Swaps in a minibinder against a DUF2141 domain protein

The target was a DUF2141 domain-containing protein from Gammaproteobacteria.

Target sequence: MKFLVTIAISLTCSATLAADLTIKITNVEETTGTIYIAIWKDETNWPAGEPWRGYTTAVQAPETNYTLDIEEGIYAVSVFQDLNGNAKLDRNAIGLPREPYGISNDAPARFGPPKWQKMTFRVGAEGYTAELKLR

Starting binder: DKRFARAFLQVWFQMLSDDVLEKKIIRASKSKDKKIRKIAKKALKLRKQLIKLYRKLVKNPDRKKRRKFWRIYRKFQDLVEKLFD

This is the structural model for those sequences.
Amino acid sequence: MKFLVTIAISLTCSATLAADLTIKITNVEETTGTIYIAIWKDETNWPAGEPWRGYTTAVQAPETNYTLDIEEGIYAVSVFQDLNGNAKLDRNAIGLPREPYGISNDAPARFGPPKWQKMTFRVGAEGYTAELKLR
Amino acid sequence: DKRFARAFLQVWFQMLSDDVLEKKIIRASKSKDKKIRKIAKKALKLRKQLIKLYRKLVKNPDRKKRRKFWRIYRKFQDLVEKLFD
Repeated sequence: MKFLVTIAISLTCSATLAADLTIKITNVEETTGTIYIAIWKDETNWPAGEPWRGYTTAVQAPETNYTLDIEEGIYAVSVFQDLNGNAKLDRNAIGLPREPYGISNDAPARFGPPKWQKMTFRVGAEGYTAELKLR
Repeated sequence: DKRFARAFLQVWFQMLSDDVLEKKIIRASKSKDKKIRKIAKKALKLRKQLIKLYRKLVKNPDRKKRRKFWRIYRKFQDLVEKLFD
């Protein structure tokens, strides 16, 4: 009687947990141009550096939604509506209409970029909906 | 994406260069309260520096100059918050 012992080598693949992040942009009044979505992951890059990821989406009023797969973790989001669709600095920006913007948690930005700690949110296994209001 | 960093620069620049805000700071710079006057005068100085830096950044984008702009902007923002927050 021969016993075959099959040794099953289980390779555990470390899979990064992915979850849905929905960015829900409210108070959209103009449908012109493009919405730019910046996702920030590192405080040291806010606001002077580059975002971790950037996306563009078509503008829908009164609300624009954008959903993406993302790893679980802590993030911040900023958005703006580029009314002319070219995302360029204007040399004569003084006196031009202000482009609408939004920040995660509706963090206060009355006099400039909010502090990092006011912008952050956690994406867990259930996902997250980051609702922000264009201003 | 470098376009994002540059494009947000304009949004925040338009906020700091707003004429209504400037008039409020100028009014505060004439306050009888010495502390308010000092804060407002410094805010106006930083605002002038930020406008000059913004124009240089539009002409010649530069990472070090962008970081300097944001360092000064944060100081300006802190001063204005003390005046009006």

All structures and outcomes here were computed from models of the binding interface, and none was measured.

The first step combined Y54F and R66I. Binder Y54, on helix 3, had hydrogen-bonded to the backbone of target D90 and rested against A93, while binder R66, on helix 4, had bonded to the backbone of target A48. The swaps were predicted to compromise affinity, so the starting design remained the baseline. F54 lay against target L89 and A93, and I66 only grazed A48. Neither side chain can donate a hydrogen bond, which may explain the loss.

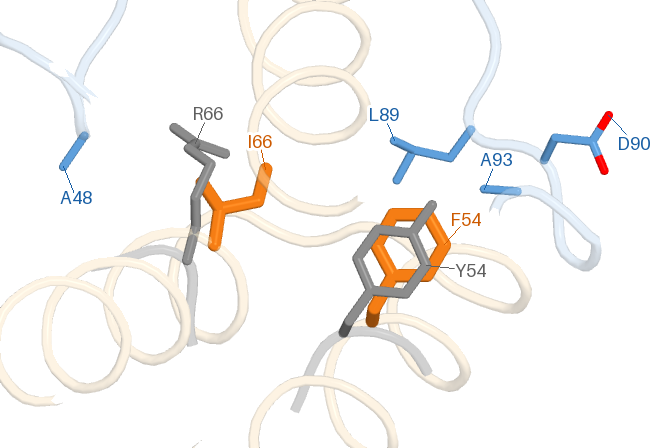
Y54F and R66I near target A48, L89, D90 and A93, with old side chains in gray, new ones in orange and target residues in blue. Here and below, any dashes link polar atoms that lie close in one sampled model; the text goes by what most predictions agree on, which may be fewer bonds.

Next came D1S and M15I. Binder D1 had brushed target E50, and M15, on helix 1, had leaned on target R98, Y101 and F111. This pair was predicted to bind more tightly and became the baseline. S1 skimmed target E50 and P51, I15 kept Y101 and F111, and binder Y73 gained a hydrogen bond to the F111 backbone. Removing an acid near E50 may have helped, as may a less flexible hydrophobic side chain between the aromatics.

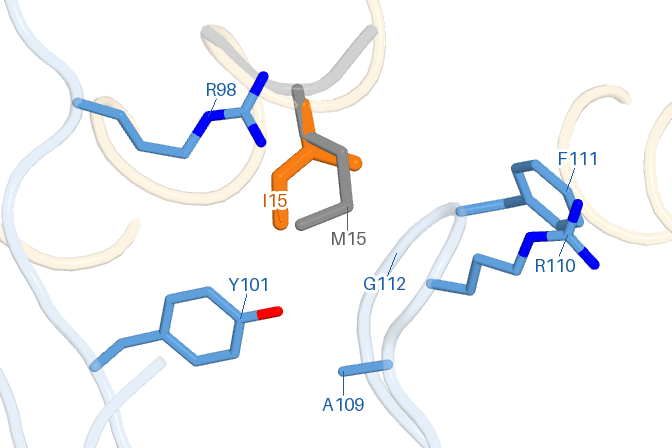
M15I with target R98, Y101 and A109 through G112.

The third step paired F13D with R55Y. Binder F13 had covered target A93 and I94, and R55, on helix 3, had made glancing contact with target R91 and I94. Predicted binding trailed the baseline by a wide margin, and both swaps were dropped. D13 held no lasting contact, and Y55 only brushed I94. A charge beside this nonpolar stretch of target loop was a plausible cause, though the tyrosine could have contributed.

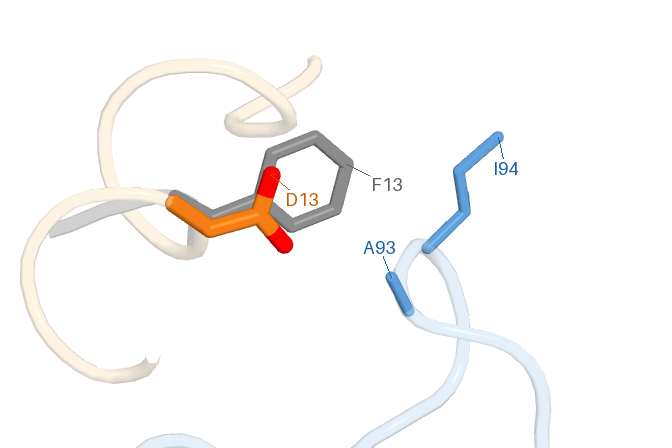
F13D beside target A93 and I94.

K2R and D18Q followed. Binder K2 had lain against target E50, and D18, in the loop after helix 1, had formed a salt bridge with target R98. Edited this way, the binder was expected to bind about as strongly, and the baseline stood. R2 made a salt bridge with E50, while Q18 lost touch with the target. The bridges may have offset each other, or both may have mattered little.

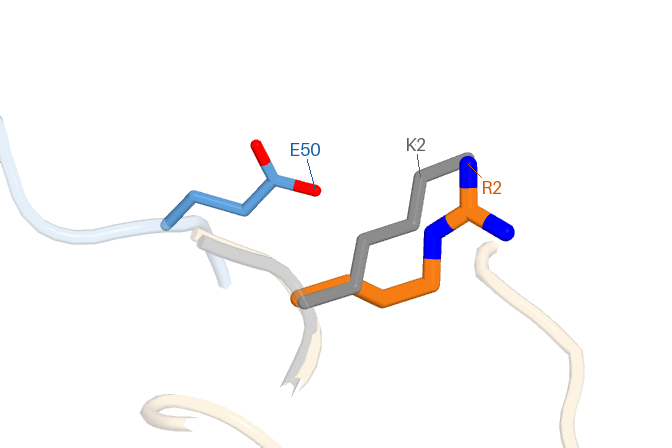
K2R and target E50.

The fifth step made W12Y and I15W on helix 1. Binder W12 had sat among target W46, I103, A109 and G112 through P114, and I15 had met target Y101 and F111. The variant was a far weaker binder in the model and was set aside. The pose shifted, Y12 kept only G112 and P113, and W15 just reached R110 and F111. A hydroxyl in a nonpolar pocket, too much bulk at position 15, or both could have displaced the helix.

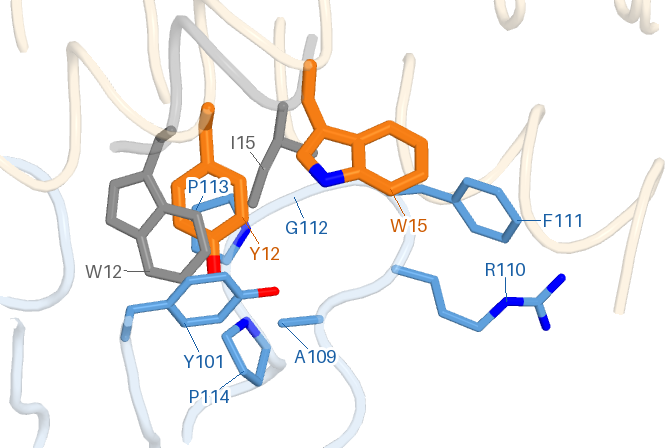
W12Y and I15W with target Y101 and A109 through P114.

Q77S was then tried alone. Binder Q77, on helix 4, had rested on target F111 and G112 and hydrogen-bonded to the P113 backbone. Incorporating serine sharply reduced predicted affinity, and the baseline stayed. S77 touched only F111. Farther away, binder Q14 lost its bond to the target P97 backbone and binder D18 its bridge to R98. The penalty may therefore have reflected how this particular design settled as a whole, more than the local loss.

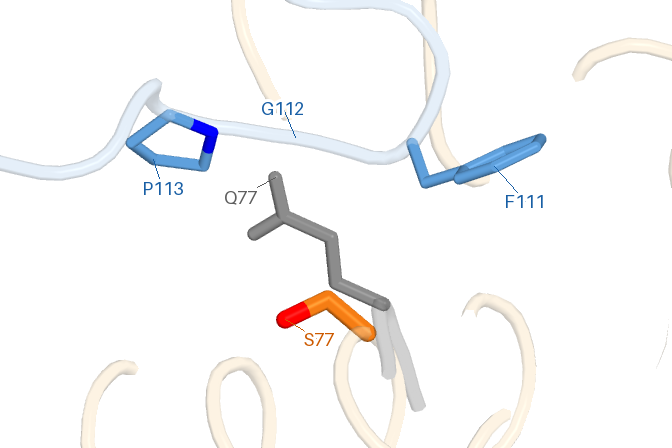
Q77S against target F111, G112 and P113.

The seventh step joined L9A and F84M. Binder L9 had grazed target L89, and F84, at the end of helix 4, had pressed against target F111. The swaps compromised computed affinity and were not kept. A9 made no stable contact, while M84 still met F111. Methionine may have been a poorer partner for that ring, or the smaller alanine may have supported helix 1 less well.

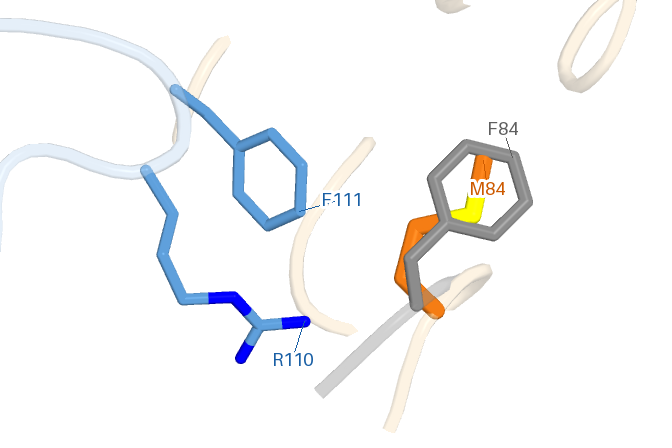
F84M near target R110 and F111.

Q10R and W12R came next. Binder Q10 had bonded to the target D90 backbone and touched A93, and W12 had filled the pocket between target W46 and P114. The pair was predicted to bind far more loosely and was discarded. The model could not place the binder reliably, so no new contacts could be read. Forcing a charge into the hydrophobic pocket was a likely cause, although R10 could not be cleared.

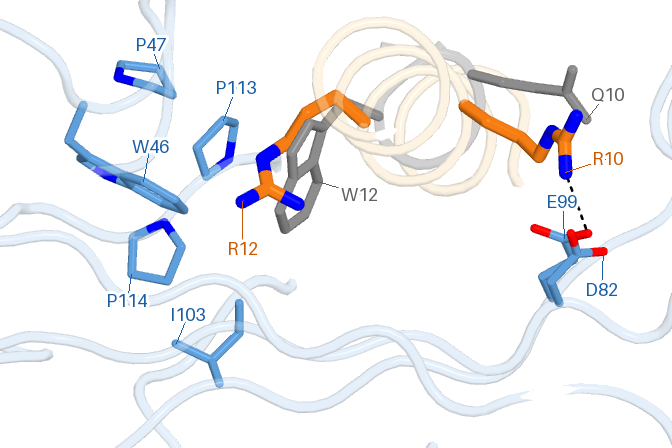
W12R and Q10R with target W46, P47, D82, E99, I103, P113 and P114.

The ninth step was W70F alone. Binder W70, on helix 4, had lain across target P47, A48 and P113. The variant's predicted binding surpassed that of the baseline, and the swap was carried forward. F70 kept the same partners, while a few helix 1 contacts lapsed. The contacts did not explain the gain, though the smaller, wholly nonpolar ring may have fitted this proline-rich surface more easily.

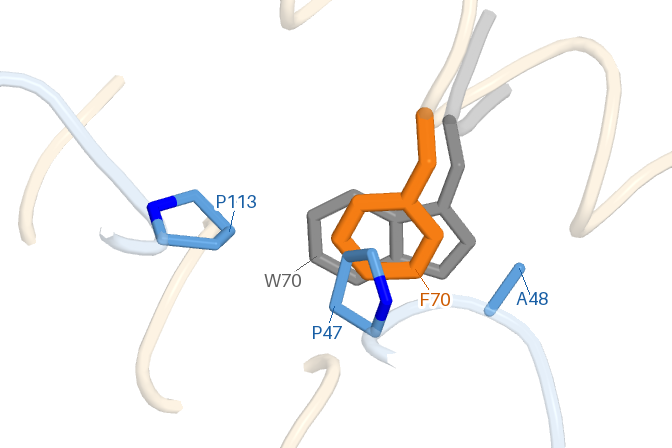
W70F over target P47, A48 and P113.

Q77S was tried again, now alongside F70. Binder Q77 had still contacted target F111 and G112 and bonded to the P113 backbone. With this swap the binder was expected to bind about as strongly, so Q77 stayed. S77 hydrogen-bonded to the F111 backbone, while binder Y73 lost its own bond there. The contrast with the sixth step suggested that the cost of serine depended on the surrounding design.

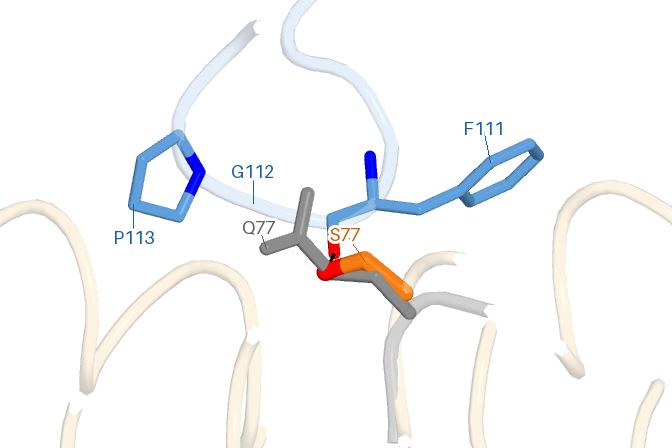
Q77S next to target F111, G112 and P113.

The eleventh step combined V11I and W12F. Binder V11 had touched target F80 and Y101, and W12 had contacted target W46, I103 and G112 through P114. This variant was a stronger binder in the prediction and became the baseline. I11 met R98 and Y101, and F12 kept the pocket contacts except I103. Binder R3 also gained a salt bridge to target D82, and binder F4 reached F80. A slightly larger side chain beside a smaller ring may have seated helix 1 better, but neither swap was tested alone.

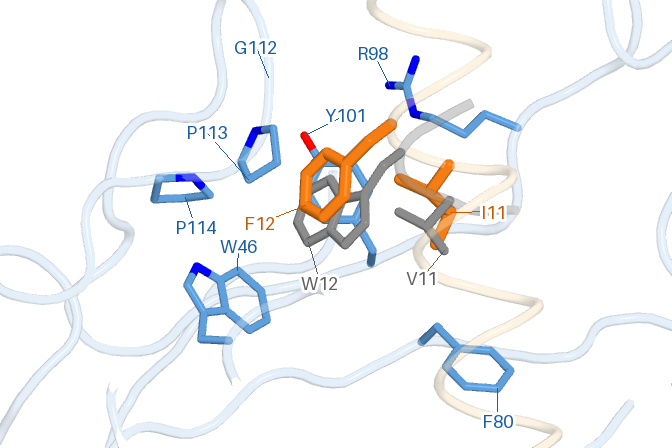
W12F and V11I among target W46, F80, R98, Y101 and G112 through P114.

Q77S was repeated on this baseline, where binder Q77 had the same target partners, F111, G112 and P113. Incorporating it left predicted affinity about the same, and it was not adopted. S77 touched only F111, but binder R74 gained a bond to the target P114 backbone and binder D78 a salt bridge to K115. These helix 4 neighbors may have made up for the glutamine.

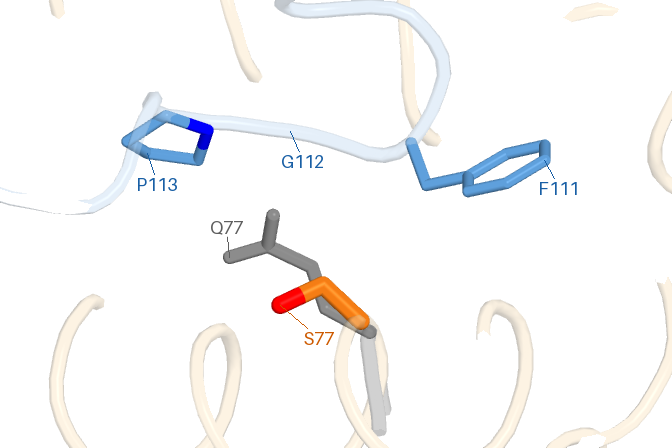
Q77S with the target loop residues F111, G112 and P113.

The thirteenth step was Q10D. Binder Q10 had rested against target L89 and A93 and bonded to the D90 backbone. The swap spared predicted affinity, and the baseline was unchanged. D10 had no persistent partner, while binder F8 gained target W40 and binder E81 a salt bridge to K115. The glutamine's bond was apparently dispensable or readily offset.

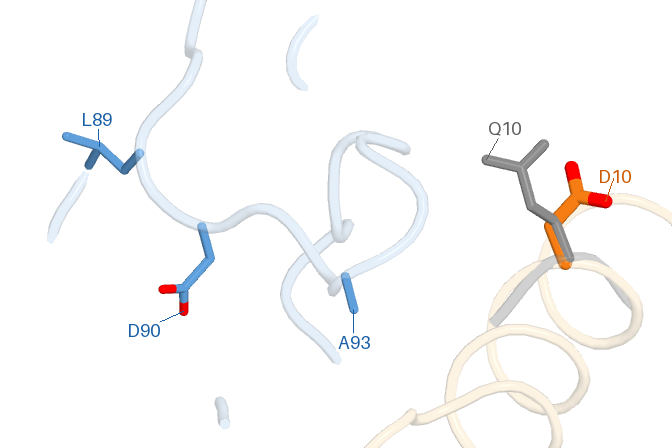
Q10D near target L89, D90 and A93.

F12Y and E81Y followed. Binder F12 had sat against target W46 and G112 through P114, and E81, on helix 4, had touched target F111. The pair was predicted to bind far more loosely and was dropped. Y12 lost P114, and Y81 still met F111. That small change did not account for so large a fall. Both designs carrying Y12 had fared badly, which hinted at a poorly tolerated hydroxyl, but each had included another swap.

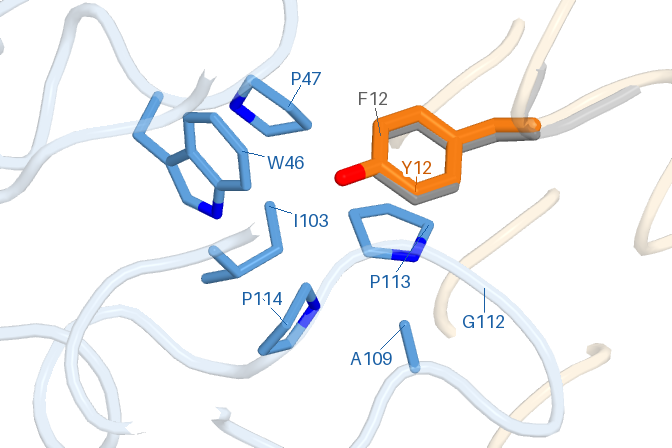
F12Y with target W46, P47, I103, A109 and G112 through P114.

The fifteenth step paired Q10D with V80A. Binder Q10 had engaged target L89, D90 and A93, and binder V80 had leaned on target F111. Computed binding resembled that of the baseline, which was retained. D10 again had no lasting contact, and A80 still reached F111. A methyl group seemed to be enough at position 80.

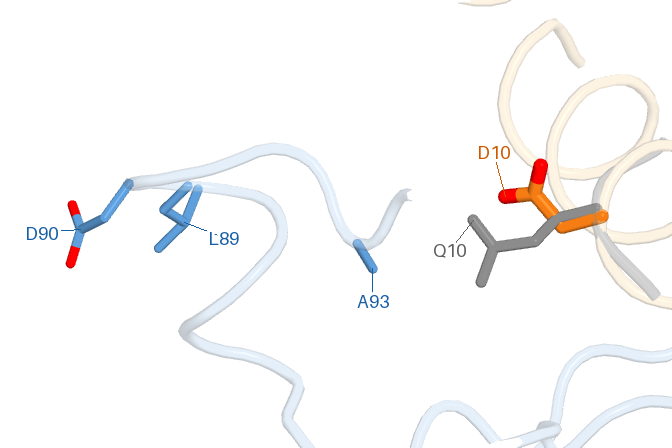
Q10D beside target L89, D90 and A93.

F13Y was made alone. Binder F13 had lain over target A93 and I94. So edited, the binder was expected to bind about as strongly, and F13 stayed. Y13 kept no stable contact with the target. Since that cost little, the drop in the third step more likely came from the aspartate itself or from R55Y than from the missing phenylalanine contacts.

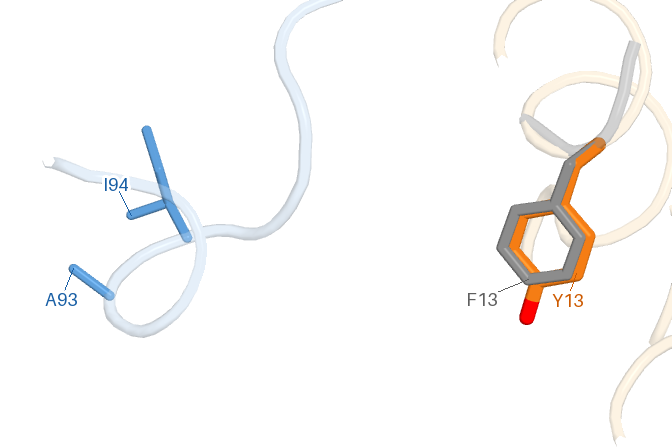
F13Y near target A93 and I94.

The seventeenth step combined Q10D and Q14D. Binder Q10 had bonded to the target D90 backbone, and Q14 had bonded to the backbone of target A93 and L96 while touching R98. The variant was a comparably effective binder in the model and did not replace the baseline. D10 skimmed target N92 and L96, D14 rested on N92, and the hydrogen bonds were gone. Binder Y54 gained contact with I94, suggesting that this target loop could be held in more than one way.

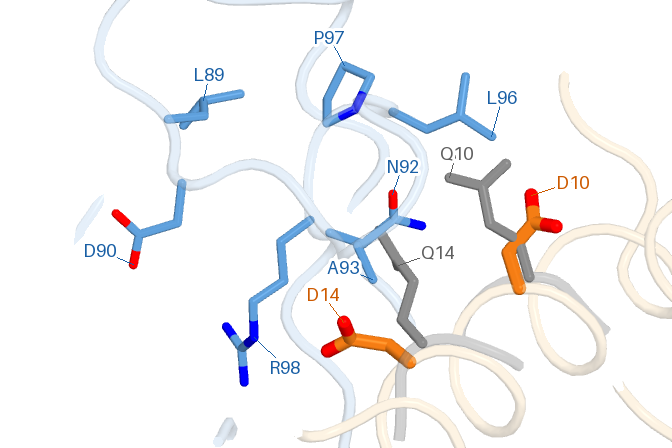
Q14D and Q10D with target L89, D90, N92, A93 and L96 through R98.

Q10D was then joined with Q77S. The binder's glutamines had bonded to the backbone of target D90 and P113, respectively. Incorporating both swaps did not appreciably alter predicted affinity, and neither was kept. D10 had no regular partner, S77 touched F111, and binder R74 again bonded to the target P114 backbone. The remaining hydrophobic contacts probably sufficed to hold the binder in place.

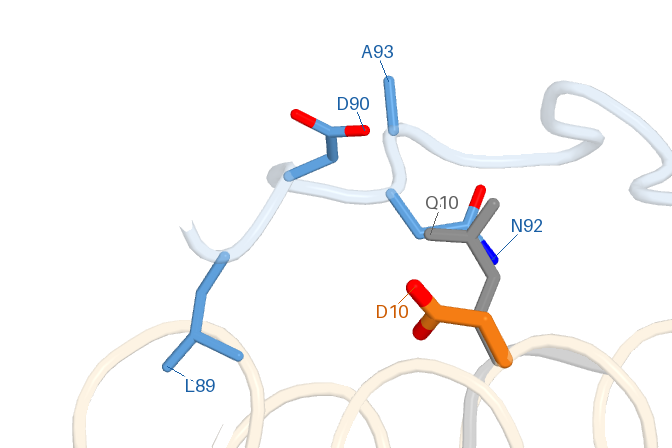
Q10D with target L89, D90, N92 and A93.

The best design overall came from the eleventh step and carried D1S, V11I, W12F, M15I and W70F. It had a confidently modelled interface and was predicted to bind far better than the starting design.

Final binder: SKRFARAFLQIFFQILSDDVLEKKIIRASKSKDKKIRKIAKKALKLRKQLIKLYRKLVKNPDRKKRRKFFRIYRKFQDLVEKLFD

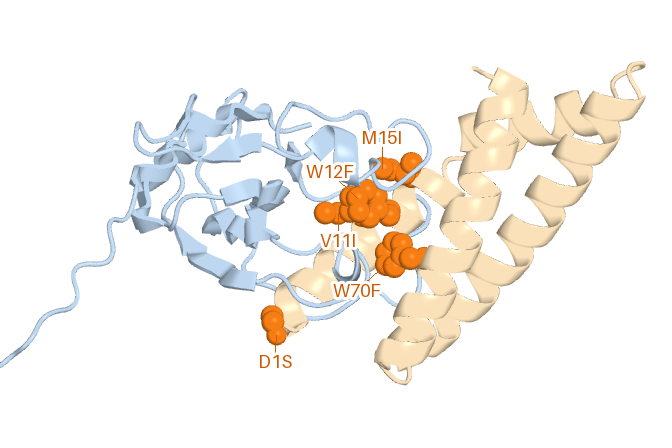
The final complex, with the target in pale blue, the binder in pale orange and side chains that differ from the start as orange spheres.

For this target, the predictions favored a hydrophobic face built from helices 1 and 4. On helix 1, binder F4 and F8 covered the target's strands around Y36 to A38 and S78 to F80, though neither was varied. The favored designs had isoleucine at binder position 11 against target R98 and Y101, phenylalanine at 12 between W46 and P114, and isoleucine at 15 against F111, all introduced in paired swaps. On helix 4, phenylalanine at 70, over target P47, A48 and P113, was the only gain traced to a single swap. Binder L21, V80 and F84 added nonpolar contact around target F111.

Among the polar contacts, the predictions favored keeping binder Y54 and R66 for their bonds to the target backbone, at least as a pair. The glutamines at 10 and 14 were replaceable by aspartate, and Q77 was replaceable by serine in the designs carrying F70. The predictions argued most strongly against tyrosine or arginine at 12, tryptophan at 15 and aspartate at 13, and also against L9A with F84M. Each of these had come with a second swap, so the combinations, including those with Q10R, R55Y and E81Y, were the clearest things to avoid.